# Mutating a nanobody against a Hahella polyketide synthase protein

The target is "Polyketide synthase modules and related protein" from Hahella, possibly a single domain of it.

Target sequence: MKLEKEYIVSFILDRASELTKTSREQLIGDTALASIGVDSLYAVLICGRLEDHFGIEIEPILMFEHRTANEVADALLKMAQPV

Starting nanobody, numbered sequentially along the chain: QVQLVESGGGSVQAGGSLRLSCAASGSKESPDSMGWYRQAPGKQRELVAAINRDGIIFYADFVKGRFTISRDNAKNTVYLQMNSLKPEDTAVYYCKANYRDPANPWISYKYWGQGTQVTVSS

The predicted pose of the binder on its target:
Amino acid sequence: MKLEKEYIVSFILDRASELTKTSREQLIGDTALASIGVDSLYAVLICGRLEDHFGIEIEPILMFEHRTANEVADALLKMAQPV
Amino acid sequence: QVQLVESGGGSVQAGGSLRLSCAASGSKESPDSMGWYRQAPGKQRELVAAINRDGIIFYADFVKGRFTISRDNAKNTVYLQMNSLKPEDTAVYYCKANYRDPANPWISYKYWGQGTQVTVSS
């Protein structure tokens, strides 16, 4: 199955919704994660879920360097080889 | 308690092929993801390939299309087909499985196999 940006974005937003208790329907890929309450602790927790879900190692700096789920997903896609 | 059993390692000449298998047992839950890592003597363990429960796959850059990871969901088994093997692929290959705690999904458990040796001679 191909890795798609929208799958990664949805995964991140679902986790952000769970942690911040924000309505999932209000979140989109360009939502600034900090503006909805994703602090450095929540970013590390989301990073851990990404690692377990995809089976890869992700440097937590990835979550700090990017403001939105779209940007994080783009960075993850650059790490993955096309299948 | 989850146990991972690797098999399929061995010695081959450069250009040869091997197929690794890893079966996970001991849990009623399916793993969120499984994958293969390798470690050559004196080097850090590195990701080779991973596959998640949805069939999403990652490969390390050095794989360059030579290896294929696949999964049998019914058996919680992951495979690594290794083609066009090179001497630099010589390493111990470890299976890893990541599980999410069924009671608290923010808690995970990581399990490693004992490893299987792959030796590629020139």

All structures and changes in binding described here are predicted, not measured.

## Candidate 1: Trp106Ile and Lys110Arg

This CDR3 pair probably makes no difference to predicted binding relative to the starting design, our first reference. Trp106 lies against target Arg15, Leu19, Leu45 and Arg49, whereas isoleucine finds no lasting contact. Arg110 extends lysine's salt bridge with target Asp52 to Glu51, and binder Arg100 gains contact with target Arg49, perhaps offsetting the loss. Neither mutation is kept.

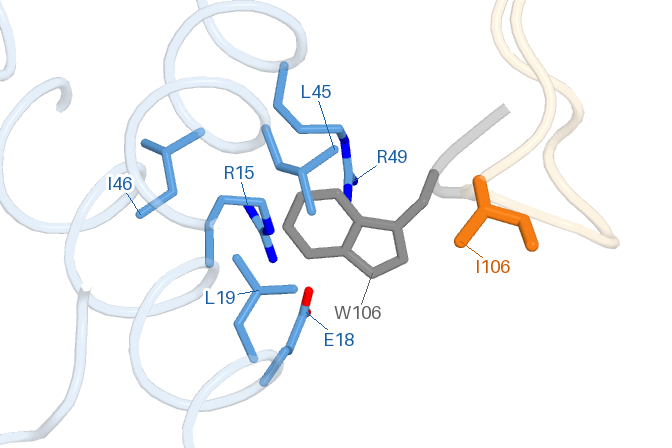
Trp106Ile near target Arg15, Leu19, Leu45 and Arg49, with the old side chain gray, the new one orange and target residues blue. Each close-up shows one of several predicted models, with close polar atoms joined by dashes; the text follows the consensus of the predictions, so the two can differ.

## Candidate 2: Ile56Leu

Ile56Leu appears to impair modelled binding and is dropped. Both isomers sit in CDR2 against target Leu3, Tyr7 and Phe54, and binder Arg45 even gains a salt bridge to target Glu57. The contacts do not explain the decline.

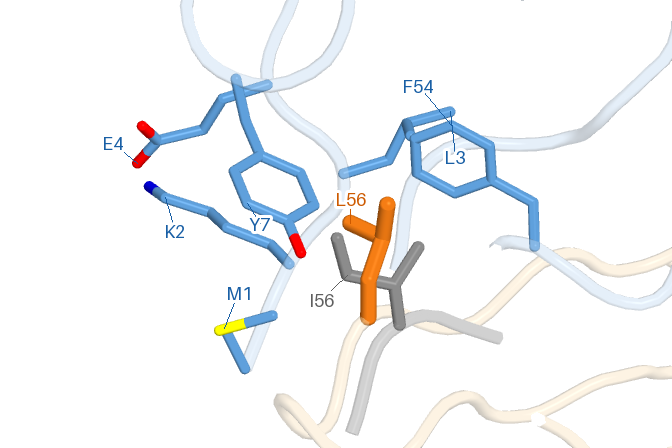
Ile56Leu beside target Leu3, Tyr7 and Phe54.

## Candidate 3: Ser33Arg and Phe58Gly

For predicted binding, this pair is very harmful, so the reference stands. Ser33 in CDR1 hydrogen-bonds to the backbone of target Asp52 and Gly55, while Phe58 in CDR2 covers target Phe54, Ile56 and Ala80. The candidate cannot be placed reliably. Arginine may crowd the backbone, and glycine may leave a hydrophobic gap.

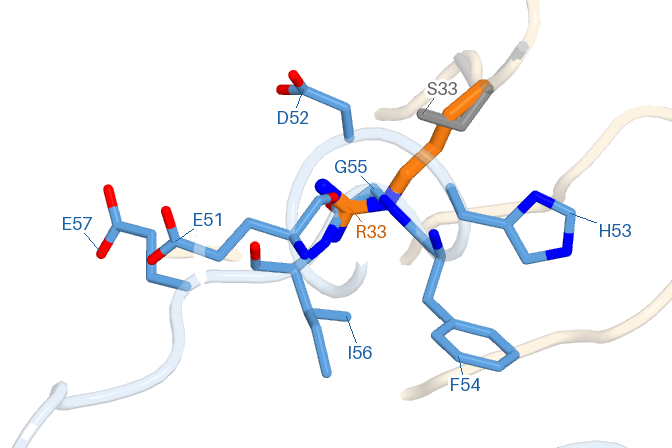
Ser33Arg, overlaid on the reference pose, near target Asp52 and Gly55.

## Candidate 4: Asn52Lys and Tyr59Lys

With these CDR2 lysines in place, the target is predicted to be engaged far worse than by the reference. Asn52 hydrogen-bonds to the backbone of target His53 and touches Phe54, while Tyr59 rests on target Gln81 and Val83. No dependable arrangement emerges for the lysines, whose length and charge may suit neither site. Both are discarded.

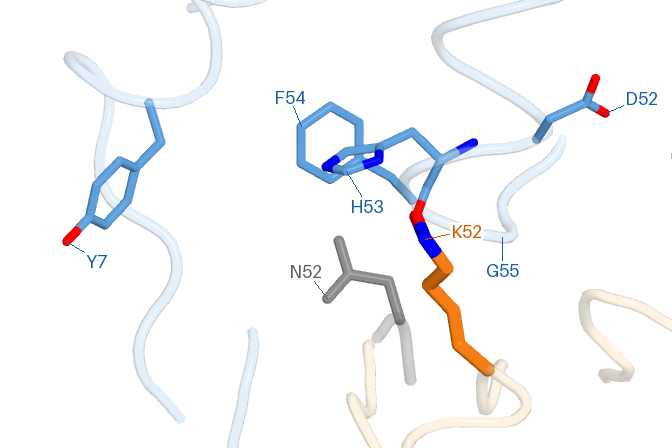
Asn52Lys near target His53 and Phe54.

## Candidate 5: Ile56Met and Phe58Asn

Together these mutations probably impair binding greatly, according to the prediction, and are not retained. Met56 trades target Phe54 for Lys2, and Asn58 keeps only target Ile56, which binder Leu47 no longer touches. A new backbone hydrogen bond from binder Ile57 to target Met1 seems unable to replace the lost hydrophobic cover.

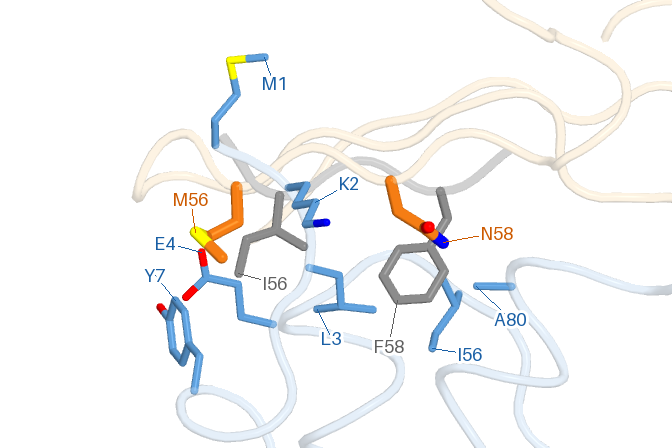
Ile56Met and Phe58Asn among target Lys2, Leu3, Tyr7, Ile56 and Ala80.

## Candidate 6: Ser33Leu

Ser33Leu appears to weaken computed binding severely, leaving the reference unchanged. Leucine lacks the hydroxyl that serine offers to the backbone of target Asp52 and Gly55, and the binder's placement becomes uncertain. Since this mutation acts alone, it suggests that the site needs a small polar side chain.

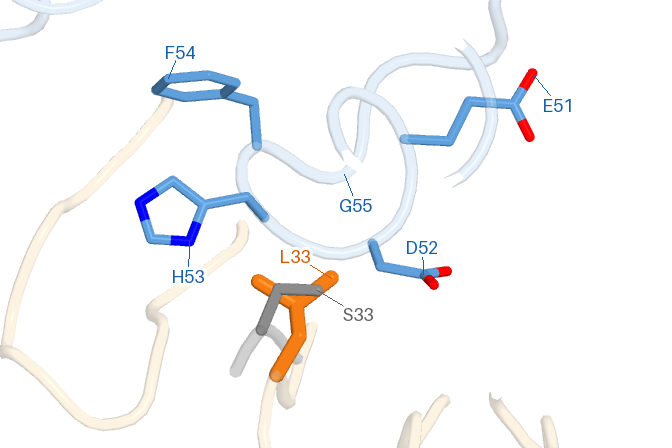
Ser33Leu beside target Asp52, His53 and Gly55.

## Candidate 7: Phe58Val and Asn98His

For predicted binding, this pair is inconsequential and is not adopted. Val58 keeps target Ile56 and reaches Leu3 but gives up Phe54 and Ala80. In CDR3, His98 adds a hydrogen bond to asparagine's contact with target Asp52.

Binder Arg45 and Lys96 gain salt bridges to target Glu57, and binder Ile57 bonds to target Met1, while binder Leu47 and Tyr59 lose some packing. Gains and losses plausibly cancel.

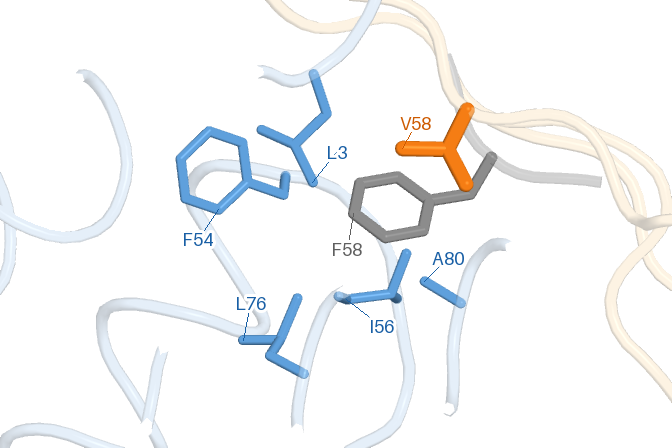
Phe58Val near target Leu3, Phe54, Ile56 and Ala80.

## Candidate 8: Ser33Thr

With Ser33Thr in place, modelled binding is worse than for the reference, so serine stays. Threonine still bonds to the target backbone, but at Asp52 and His53, merely resting against Gly55. Its extra methyl group may shift the hydroxyl, a cost that new bonds to target Glu57 and Met1 elsewhere apparently do not repay.

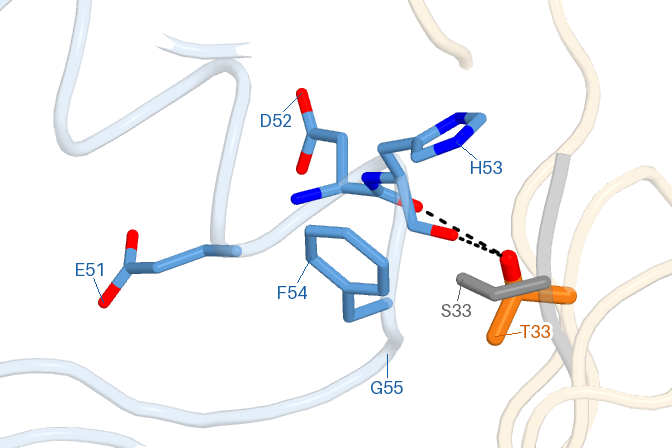
Ser33Thr beside target Asp52, His53 and Gly55.

## Candidate 9: Ser108Gly

Ser108Gly probably improves predicted binding, and this candidate becomes the reference. Serine in CDR3 hydrogen-bonds to target Asp52, which glycine only grazes. Binder Arg100 gains contact with target Arg49, as it does in candidate 1. The contacts give no clear explanation, though glycine's backbone freedom may let the loop settle better.

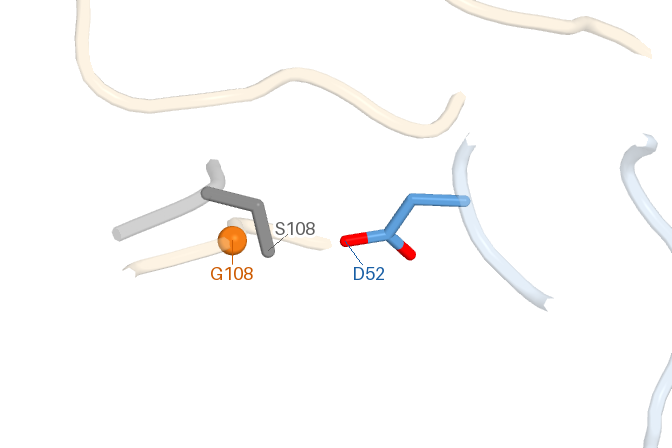
Ser108Gly near target Asp52.

## Candidate 10: Ser33Leu and Pro105Phe

This pair appears to impair modelled binding greatly and is set aside. Pro105 in CDR3 only brushes target Arg49, and the new complex is too uncertain to show what phenylalanine does. Ser33Leu, which removes the backbone-binding hydroxyl, is damaging alone and could account for the result.

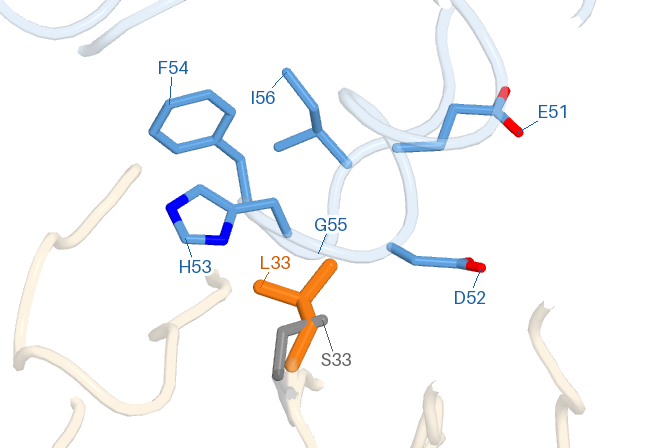
Ser33Leu, overlaid on the reference pose, near target Asp52 and Gly55.

## Candidate 11: Ile56Val and Phe58Ile

For predicted binding, these mutations are beneficial, and both join Gly108 in the reference. Val56 preserves isoleucine's current contacts with target Met1, Leu3, Tyr7 and Phe54. Ile58 keeps phenylalanine's contacts with target Leu3, Ile56 and Ala80 but loses Phe54. Binder Lys96 gains a salt bridge to target Glu57.

Smaller, still hydrophobic side chains may let the surfaces fit more closely, although neither mutation can be credited separately.

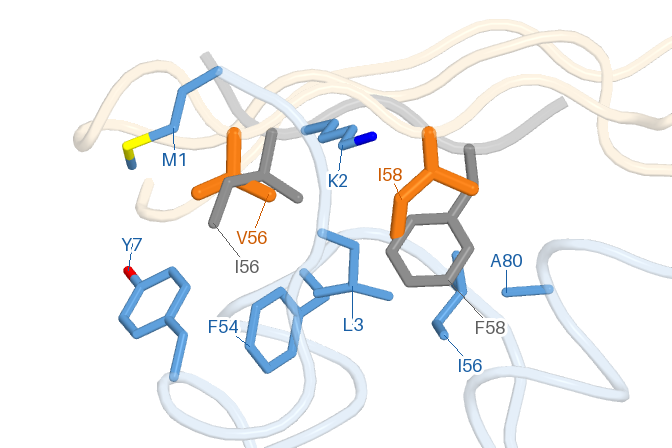
Ile56Val and Phe58Ile among target Leu3, Tyr7, Phe54, Ile56 and Ala80.

## Candidate 12: Asp32Glu and Ile57Thr

With this pair in place, the target is expected to be engaged about as well as by the reference, which stands. In CDR1, Asp32 scarcely reaches target Asp52 and His53, while the longer glutamate contacts both and hydrogen-bonds to His53. Thr57 retains isoleucine's backbone pairing with target Met1 and adds a hydrogen bond there. These polar gains may only repay the cost of displacing water.

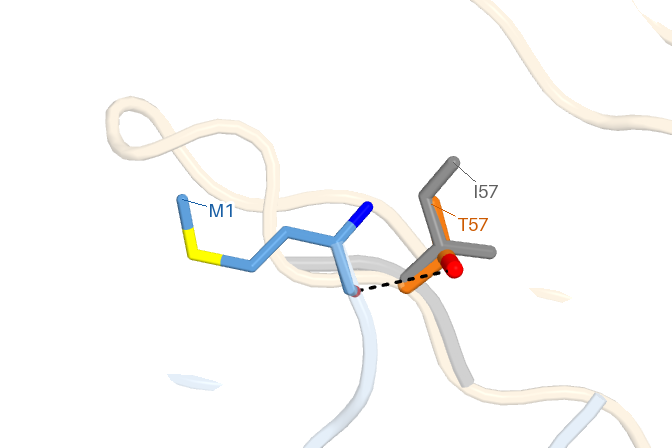
Ile57Thr beside target Met1.

## Candidate 13: Asp32Glu and Arg100Leu

This combination probably improves computed binding and becomes the reference. Glu32 again reaches target Asp52 and His53. In CDR3, Arg100 bonds to the backbone of target Gly48 and forms a salt bridge with Asp52, but presses against the target's positive Arg49. Leu100 simply rests on target Asp52. Binder Asn52 gains a hydrogen bond to target His53, and binder Ile58 reaches target Phe54.

Relief of charge repulsion is a plausible cause, since candidate 12 also carries Glu32 without benefit, but neither mutation is tested alone.

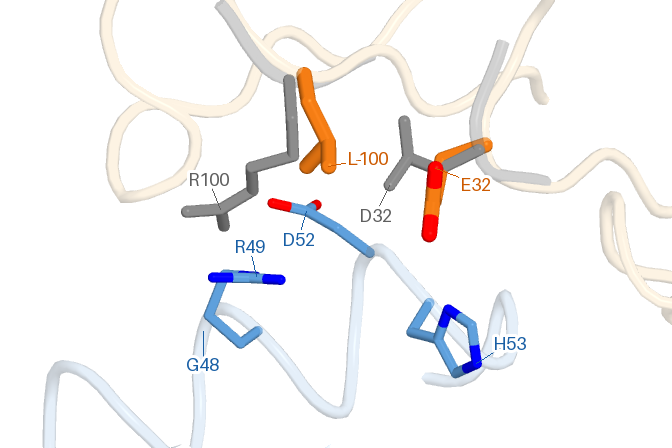
Arg100Leu and Asp32Glu near target Gly48, Arg49, Asp52 and His53.

## Candidate 14: Gly55Asp and Ile57Glu

These CDR2 mutations appear to have no effect on predicted binding and are left behind. Before and after, both positions pair with target Met1 backbone to backbone, which may explain why their side chains matter little.

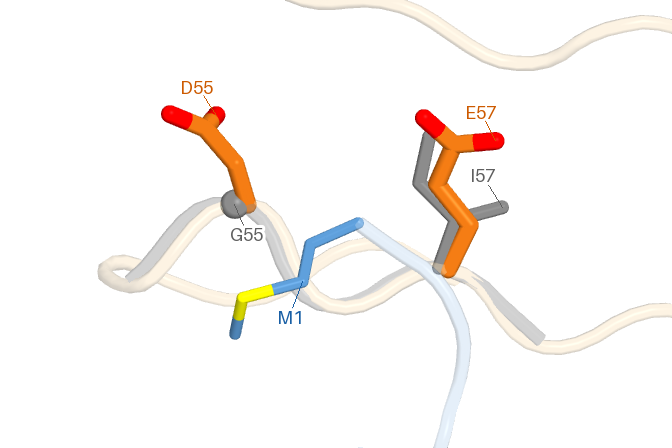
Ile57Glu and Gly55Asp beside target Met1.

## Candidate 15: Glu32Asp and Trp106His

For modelled binding, this pair is very harmful and is rejected. Asp32 keeps target His53 but loses Asp52. Of tryptophan's partners, target Arg15, Leu19, Leu45 and Arg49, histidine retains only Leu19. Binder Asn52 gains packing against target His53, while binder Ile58 loses target Phe54.

The smaller ring may cover too little surface, but candidate 1 tolerates losing tryptophan alongside Lys110Arg, so context or the shorter Asp32 may also matter.

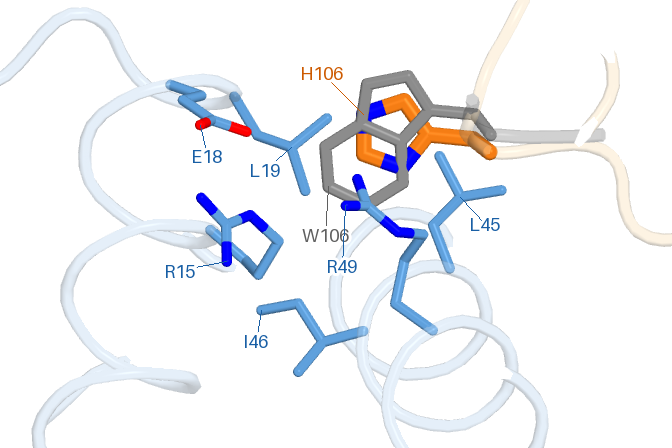
Trp106His near target Arg15, Leu19, Leu45 and Arg49.

## Candidate 16: Ser33Leu and Val56Ile

With these mutations in place, predicted binding falls far below the reference, and neither is kept. No trustworthy pose results. Isoleucine already fits valine's site against target Leu3, Tyr7 and Phe54 in earlier references, so the likelier cause is again leucine replacing serine beside the target backbone.

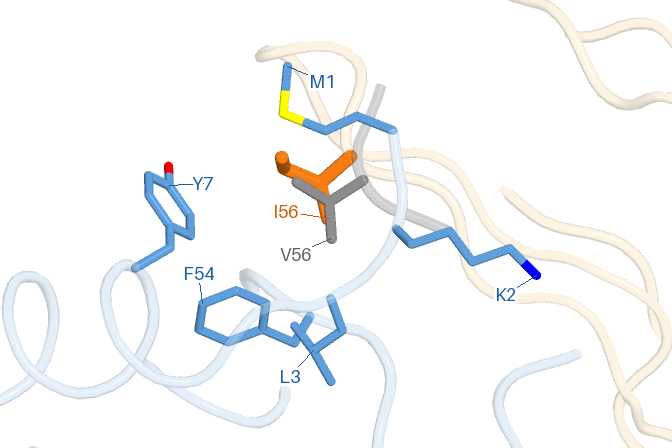
Val56Ile among target Met1, Leu3, Tyr7 and Phe54.

## Candidate 17: Glu32Ile and Ala50Lys

This pair probably impairs binding severely, by the prediction, and the reference holds. The new contacts cannot be assigned reliably. Isoleucine cannot reproduce glutamate's hydrogen bond to target His53. Ala50 in CDR2 sits against target Gly55, where lysine may have no room.

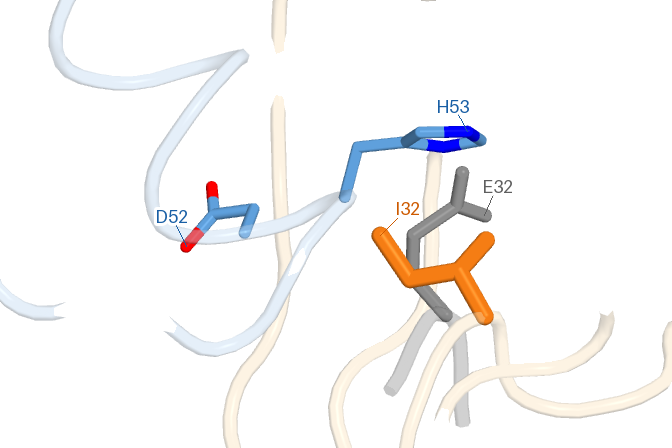
Glu32Ile beside target Asp52 and His53.

## The final design: Asp32Glu, Ile56Val, Phe58Ile, Arg100Leu and Ser108Gly

Candidate 13 is the best overall, with a confidently modelled interface and far better predicted binding than the starting design.

Final sequence: QVQLVESGGGSVQAGGSLRLSCAASGSKESPESMGWYRQAPGKQRELVAAINRDGVIIYADFVKGRFTISRDNAKNTVYLQMNSLKPEDTAVYYCKANYLDPANPWIGYKYWGQGTQVTVSS

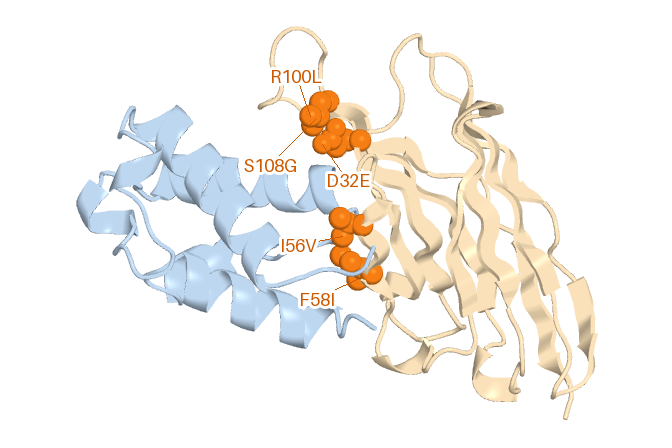
The final complex, with the target pale blue, the binder pale orange and side chains that differ from the start as orange spheres.

## What this target wants from a binder

The predictions favor a close fit along the target from Asp52 to Glu57. Binder position 33 is the clearest requirement: serine suits it, threonine is worse, and every candidate with leucine or arginine is far worse. Binder Tyr37, Ala50 and Asn52 line the same stretch, and pairs placing lysine at 50 or 52 fare badly. Binder Glu32 bonds to target His53, while binder Arg45, Lys96 and Lys110 supply positive partners for the target's acidic side chains.

At binder positions 56 and 58, the predictions favor compact, β-branched hydrophobic residues, valine and isoleucine together, against target Leu3, Tyr7, Phe54, Ile56 and Ala80. They disfavor Leu56 and the Met56 and Asn58 pair. Binder positions 55 and 57 work through their backbones and are more tolerant.

In CDR3, the predictions favor glycine at 108 and, alongside Glu32, a neutral leucine at 100 over a positive charge beside target Arg49. Binder Trp106 provides broad cover over target Leu19 and Leu45, and neither candidate that replaces it is predicted to bind better.